A nanobody against a caspase recruitment domain-containing protein

A protein surface that mixes aliphatic side chains with amides and charges poses a double problem: a partner must cover the nonpolar parts while replacing the hydrogen bonds that buried polar groups once made with water. The largely helical site considered here, on a caspase recruitment domain-containing protein from Plectus sambesii, is such a surface.

The target sequence is: MDKQKQKAIEHHNVALINNIDPQAVVDNMFVSLLSLVEKEFIKKSNSTRRDTNCELIFILFRKREELEPFERFVEALKKTDASHKILAKAILKTYKQDKGTTGFETVSRTSLTGAEETNYGLQM

The starting nanobody is: QLQLVESGGGLVQAGGSMRLSCAASGSISKYTVGWHRQAPGKQRELVAAILLGLTNYDDSVKGRFTISRDNTKNTVYLQMNSLKVEDTAVYYCARSYKEVPSKYYWGQGTQVTVSS

Predicted structure:
Amino acid sequence: MDKQKQKAIEHHNVALINNIDPQAVVDNMFVSLLSLVEKEFIKKSNSTRRDTNCELIFILFRKREELEPFERFVEALKKTDASHKILAKAILKTYKQDKGTTGFETVSRTSLTGAEETNYGLQM
Amino acid sequence: QLQLVESGGGLVQAGGSMRLSCAASGSISKYTVGWHRQAPGKQRELVAAILLGLTNYDDSVKGRFTISRDNTKNTVYLQMNSLKVEDTAVYYCARSYKEVPSKYYWGQGTQVTVSS
Repeated sequence: MDKQKQKAIEHHNVALINNIDPQAVVDNMFVSLLSLVEKEFIKKSNSTRRDTNCELIFILFRKREELEPFERFVEALKKTDASHKILAKAILKTYKQDKGTTGFETVSRTSLTGAEETNYGLQM
Repeated sequence: QLQLVESGGGLVQAGGSMRLSCAASGSISKYTVGWHRQAPGKQRELVAAILLGLTNYDDSVKGRFTISRDNTKNTVYLQMNSLKVEDTAVYYCARSYKEVPSKYYWGQGTQVTVSS
């Protein structure tokens, strides 16, 4: 996944980890984005929902940009319900705001200095 | 079991304003809370939802309705301005489940009737 797209998700990390239903999101995800092993790992996880959401996000970050993992995650969130659509809208807004900045402003410097860009997304 | 109790509904003329309240028997601060409505013979549809500081509105109510909450009172509000006849419905308060955030607790509903 592209670095700017990763940073948009990281900005909302606390809200995502606490408020995603990972099985429901995977069920609404484009069929070929996750391998069968990855789907099984998420759907049959014995971990907490929060830990399962961390693993889902890590899987998505490791996907090649050509698979469009960010766009497909946002679409899966929108398809799941009103709660998940709020999260999709927030990630998209953050990505569009960061992308709308000049080319010399880097979210990576902000992420390296503490990842405390938002009031709630980095409070974990 | 979480209880949600809506109030503030009634009859209002088109162009008028109304405020709905939803009192929760437990915490709302970390959950998605919102308002849905169901008109006669139609399916229940989302009106507005809030999670933390983030909001989402149906396109038909943007700029007219405002969702807010008071976490100290466990209360959710819907301010409805510039009301239209098509806003006539039963309005339901909802809160997400902790362990299954795609599921919701529902209130009993409050009738909003907008007359021309």

All structures and outcomes come from computation, not from experiment. Residues are numbered sequentially along each chain, without an antibody numbering scheme.

In the starting design, which is the first lead, the binder's CDR2 loop lies against target Ile86, Leu87 and Ala90, while CDR3 meets target Asp21, Arg49 and Asp81. Each candidate is made by substitution in the current lead and compared with it.

The first candidate is Gly53→Asn + Ser102→Thr. Gly53, in CDR2, has no lasting target contact, whereas Ser102, in CDR3, rests against target Asp21 and hydrogen-bonds to it. This candidate is expected to be a stronger binder and becomes the current lead. Asn53 finds no regular partner and Thr102 keeps the serine's contacts. Branching may steady the hydroxyl, but neither substitution can be credited alone.

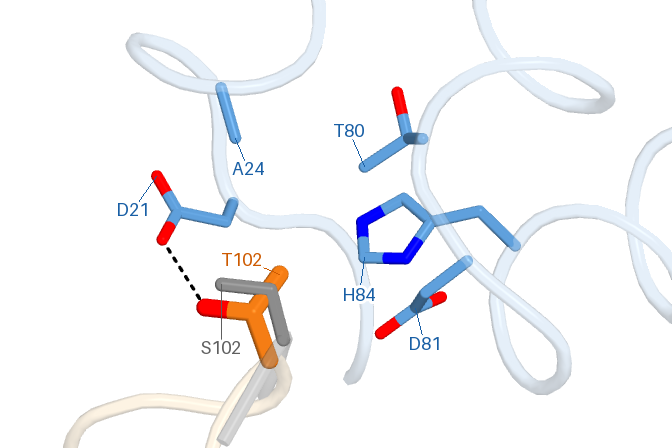
Ser102→Thr near target Asp21, Thr80 and His84, with the old side chain gray, the new one orange and target residues blue. Dashes in these pictures mark polar contacts in a single prediction; the text goes by what most predictions agree on, which may be fewer bonds.

Ile50→Val + Leu51→Gln alters CDR2, where Ile50 grazes target Ile86 and Leu51 nestles against target Asn19, Ile86 and Leu87. A much weaker binder is expected, and the pair is set aside. No reliable bound arrangement emerges. Placing a polar amide against aliphatic side chains is a plausible cost, although shortening residue 50 may contribute.

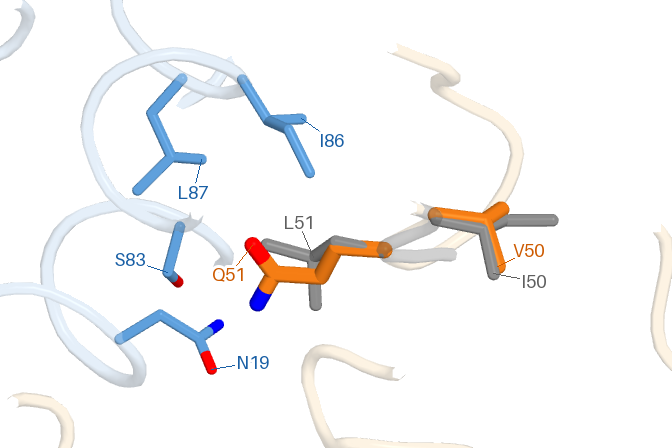
Ile50→Val + Leu51→Gln overlaid on the earlier pose, with target Asn19, Ile86 and Leu87.

Asn56→Asp changes a CDR2 residue that touches target Ile86 and Lys89 and hydrogen-bonds to the lysine. The result is expected to be a stronger binder, so Asp56 is carried forward. It preserves the packing and forms a salt bridge with Lys89, while binder Leu52 gains contact with target Ala15. The likely benefit is a complementary charge with almost no change in shape.

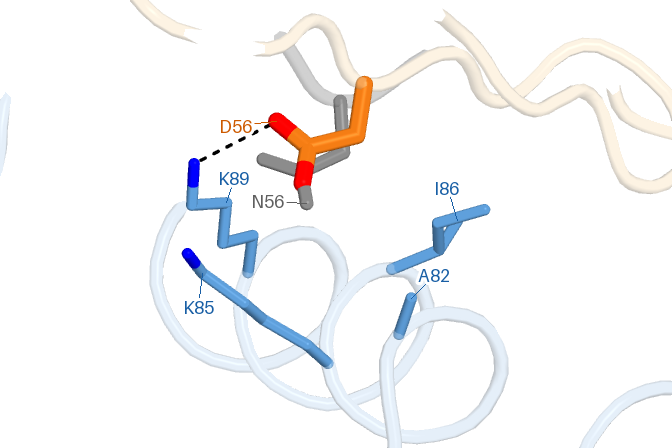
Asn56→Asp with target Lys85, Ile86 and Lys89.

Pro101→Glu replaces a CDR3 ring seated against target Asn19, Asp21 and Arg49. This candidate is expected to be a much weaker binder and is dropped. It cannot be placed on the target with confidence. Glutamate could in principle pair with Arg49, but it may also repel Asp21 and loosen a loop that proline restrains.

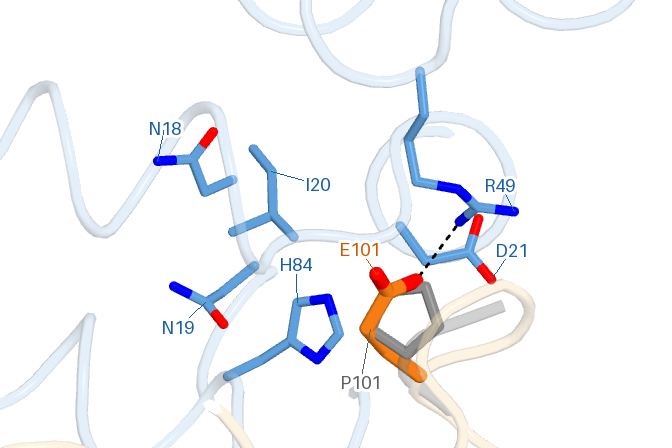
Pro101→Glu with target Asn19, Asp21 and Arg49.

Leu52→Trp + Thr55→Val returns to CDR2, where Leu52 touches target Ala15 and Thr55 has no persistent partner. Together they are expected to give a stronger binder, and both join the current lead. Trp52 spreads over target Val14, Ala15 and Tyr120 and hydrogen-bonds to target Asn19, while Val55 stays unengaged. The backbone of binder Lys30 also bonds to Asn19, and binder Lys62 is no longer near the like charge of target Lys89. The indole, with its broad face and NH donor, is the probable contributor, though it is not tested alone.

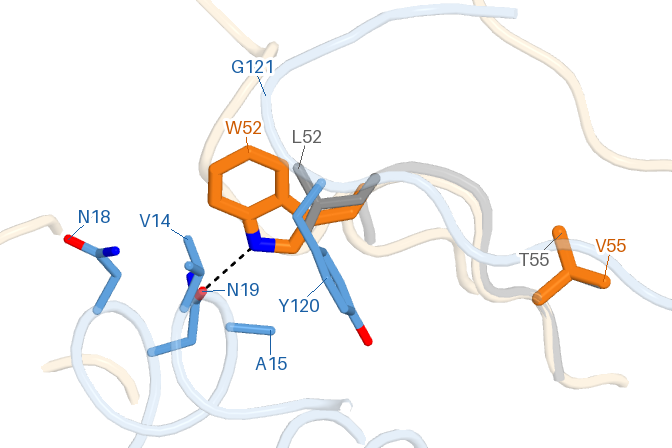
Leu52→Trp + Thr55→Val, the old binder overlaid on the new pose, with target Val14, Ala15, Asn19 and Tyr120.

In Leu51→Tyr + Asn53→His, the outgoing leucine contacts target Asn19, Ile86 and Leu87, and the asparagine brushes target Glu117, Asn119 and Tyr120. The expectation is a far weaker binder, so the current lead stands. The modelled complex is too uncertain to interpret. Tyrosine may be too bulky or polar for the leucine's place, but both replacements of Leu51 come with a second substitution.

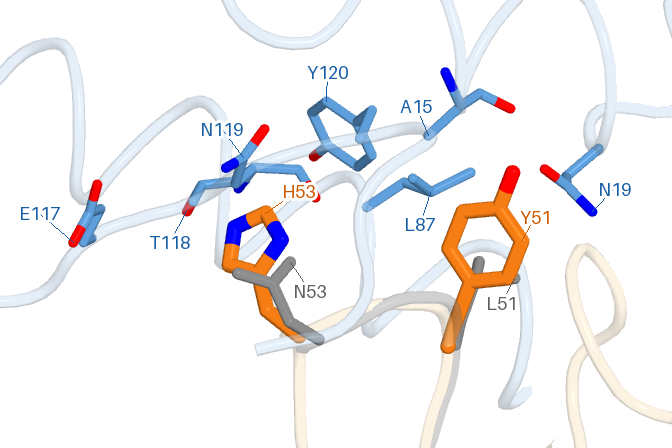
Leu51→Tyr + Asn53→His overlaid on the earlier pose, with target Asn19, Leu87, Glu117 and Tyr120.

Glu99→Trp + Tyr104→Asn acts on CDR3, where Glu99 just reaches target Arg49 and Tyr104 hydrogen-bonds to target Asp81. It is expected to be a much weaker binder and is not kept. No dependable pose is found. Asparagine is probably too short to reach Asp81, and the added tryptophan may disturb the loop.

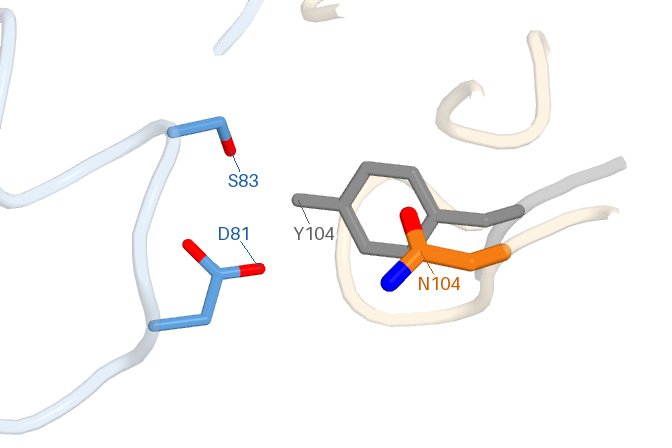
Tyr104→Asn with target Asp81 and Ser83.

Tyr97→Gly removes a CDR3 side chain that has no sustained contact with the target. The candidate is expected to be a stronger binder and takes over as the current lead. Gly97 has no such contact either, so the contacts do not explain the gain.

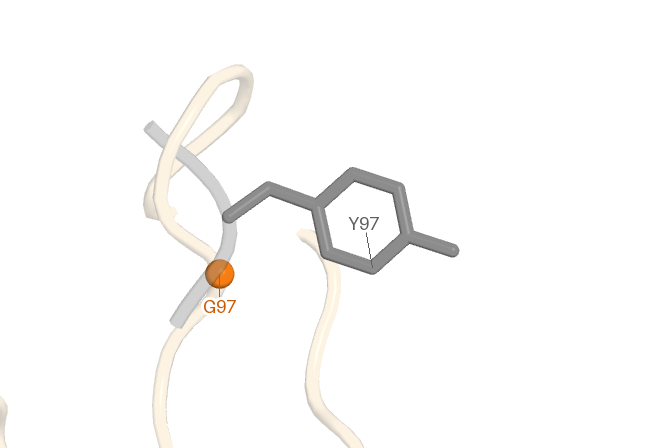
Tyr97→Gly, with no target residue near enough to draw.

Lys30→Gly concerns a CDR1 residue whose backbone hydrogen-bonds to target Asn19. An equally strong binder, or nearly so, is expected, and the current lead keeps its lysine. Glycine makes the same bond, which suggests that the side chain adds little.

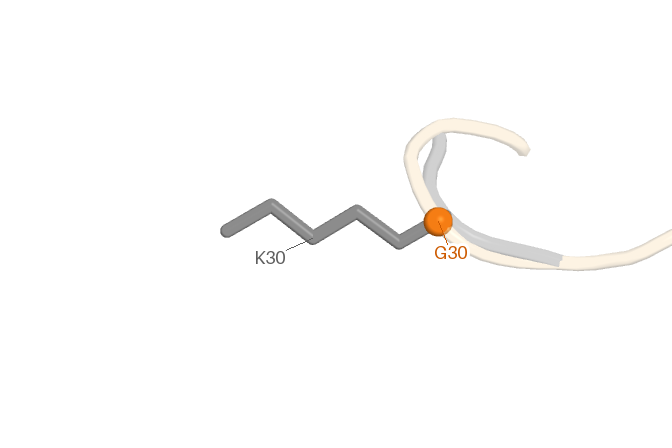
Lys30→Gly, with no target residue in drawing range.

Val55→Asn puts an amide at a CDR2 position with no regular target partner. Predicted binding is about the same, and Val55 stays. Asn55 is likewise unengaged, consistent with a position that tolerates both polar and nonpolar groups.

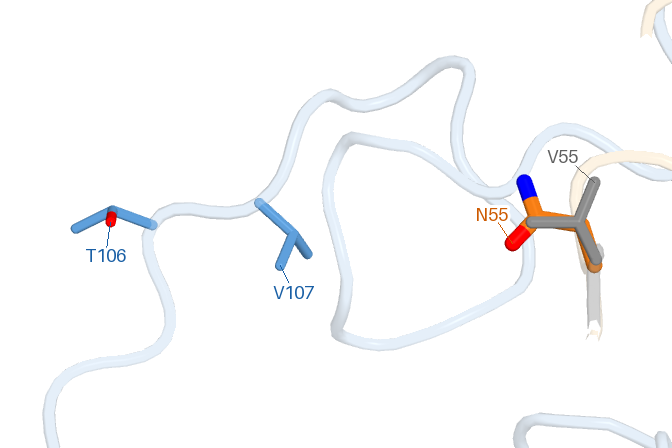
Val55→Asn with target Thr106 and Val107.

Asn53→Leu + Thr102→Pro replaces an asparagine that now skims target Ala115, Glu116, Glu117 and Gln123, and the threonine bonded to target Asp21. This pair is expected to make a much weaker binder and is discarded. Its placement on the target is uncertain. Proline has neither a hydroxyl nor a backbone NH to offer Asp21, a likely penalty that cannot be separated from any effect of Leu53.

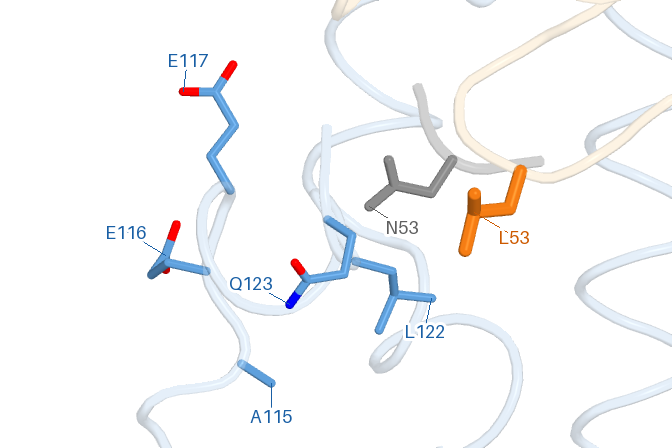
Asn53→Leu with target Ala115, Glu116, Glu117 and Gln123.

Asp56→Leu + Pro101→Arg exchanges the aspartate paired with target Lys89 and the proline lying on target Asn19, Asp21 and Arg49. A far weaker binder is expected, and neither substitution is retained. There is no trustworthy pose to inspect. Leucine cannot form the salt bridge, and arginine gives up the compact ring while possibly repelling Arg49, so either could be responsible.

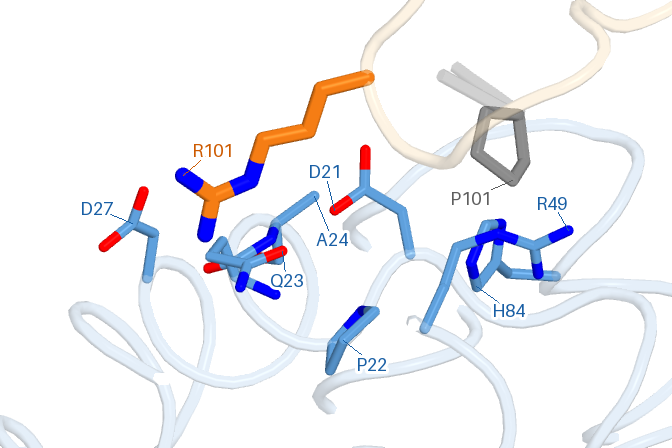
Pro101→Arg overlaid on the earlier pose, with target Asp21, Asp27 and Arg49.

Leu54→Phe + Thr102→Arg enlarges a CDR2 leucine touching target Ile86 and Ala90, along with the threonine at target Asp21. The candidate is expected to be a much weaker binder, leaving the current lead in place. Yet Phe54 adds target His12 and Tyr120, Arg102 forms a salt bridge with Asp21 and touches target Ala24 and Thr80, and the backbone of binder Glu99 bonds to target Arg49. Meanwhile, binder Lys30 and Trp52 both lose their hydrogen bonds to target Asn19, and Trp52 leaves target Val14. The larger side chains appear to gain contacts at the expense of more valuable ones.

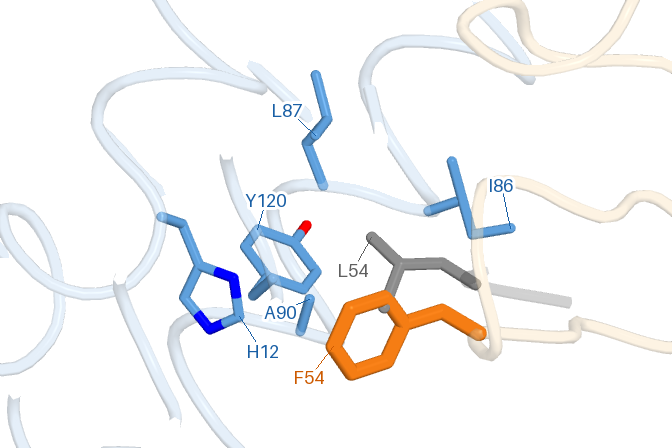
Leu54→Phe with target His12, Ile86, Ala90 and Tyr120.

Glu99→Arg reverses a CDR3 charge at the fringe of target Arg49. It is expected to be a comparable binder, and Glu99 remains. Arg99 makes the same glancing contact, so charge here seems to matter little.

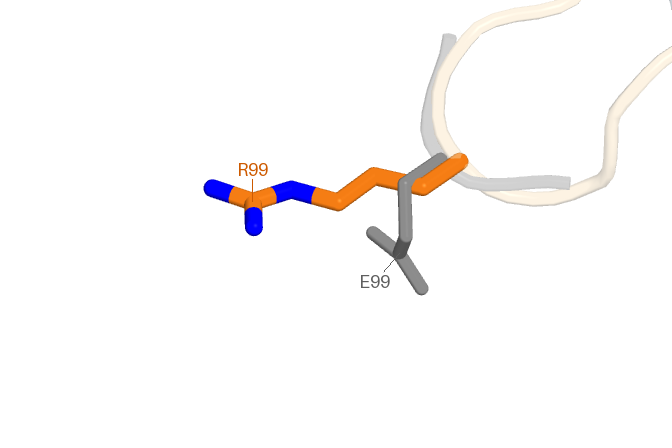
Glu99→Arg, with no target residue close enough to show.

Ile28→Val + Lys30→Gly trims CDR1, where Ile28 has no stable target contact and Lys30 bonds through its backbone to target Asn19. A stronger binder is expected, and both substitutions enter the current lead. Gly30 keeps the bond and Val28 stays unengaged, while binder Leu46 and Trp52 lose contact with target Ala82 and Val14, respectively. Since Lys30→Gly alone is neutral, the gain points to Val28, by itself or together with Gly30, for reasons the contacts do not reveal.

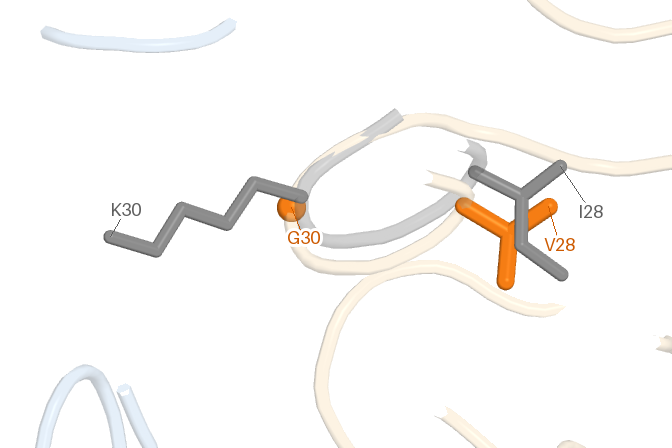
Ile28→Val + Lys30→Gly, with no target residue near enough to appear.

Trp52→Leu + Pro101→Ser replaces the indole that meets target Ala15, Asn19 and Tyr120 and the proline that meets target Asn19, Asp21 and Arg49. This is expected to be a much weaker binder and is not adopted. Neither new residue holds a contact, and the nanobody shifts. Binder Thr32 trades its hydrogen bond with target Ser83 for bonds with Asn19, and binder Tyr31 reaches target Asn18. Binder Leu51 and Asp56 no longer lie against Asn19 and target Lys89, respectively. The two rings together probably help fix the binder's orientation.

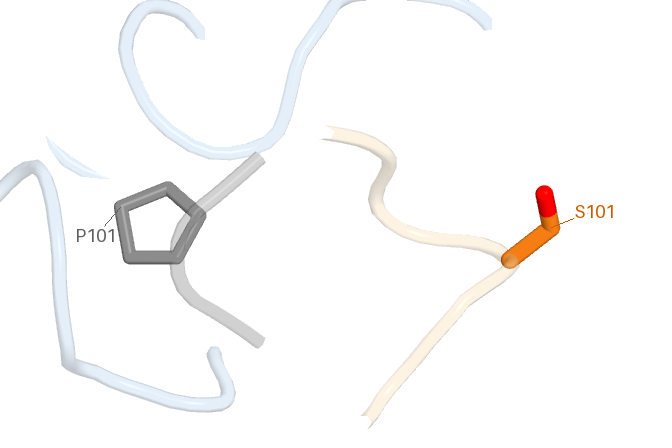
Pro101→Ser, the old binder overlaid on the new pose, with no target residue in drawing range.

The best design overall carries Ile28→Val + Lys30→Gly + Leu52→Trp + Gly53→Asn + Thr55→Val + Asn56→Asp + Tyr97→Gly + Ser102→Thr. It is expected to be a much stronger binder than the starting nanobody, and its interface is predicted with confidence.

Its sequence is: QLQLVESGGGLVQAGGSMRLSCAASGSVSGYTVGWHRQAPGKQRELVAAILWNLVDYDDSVKGRFTISRDNTKNTVYLQMNSLKVEDTAVYYCARSGKEVPTKYYWGQGTQVTVSS

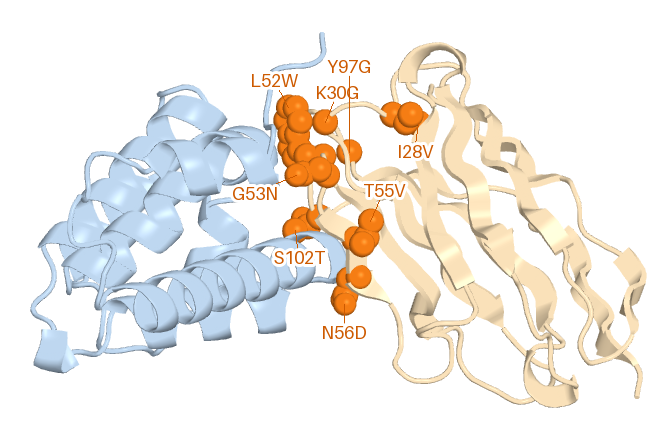
The whole final complex, with the target pale blue, the binder pale orange and side chains that differ from the start as orange spheres.

For this target, the predictions favor leucines at binder positions 51 and 54 over the nonpolar patch of target Ile86, Leu87 and Ala90, with a short carboxylate at binder position 56 facing target Lys89. They favor surrounding target Asn19 with hydrogen bonds from binder Trp52 and the backbone of binder residue 30. In CDR3, they favor proline at 101, a small hydroxyl side chain at 102 for target Asp21, and tyrosine at 104 for target Asp81. Binder Thr32 and the backbone of binder Lys98 add bonds to target Ser83 and Arg49, respectively, although neither position is varied.

Binder positions 30, 55 and 99 each tolerate a quite different side chain, and smaller residues are favored at 28 and 97 without an evident contact. The clearest change to avoid is replacing binder Pro101. On the evidence of paired substitutions, the predictions also disfavor polar or bulky residues at binder position 51, removal of the partners for the target's charged groups, and added bulk that costs the hydrogen bonds to target Asn19.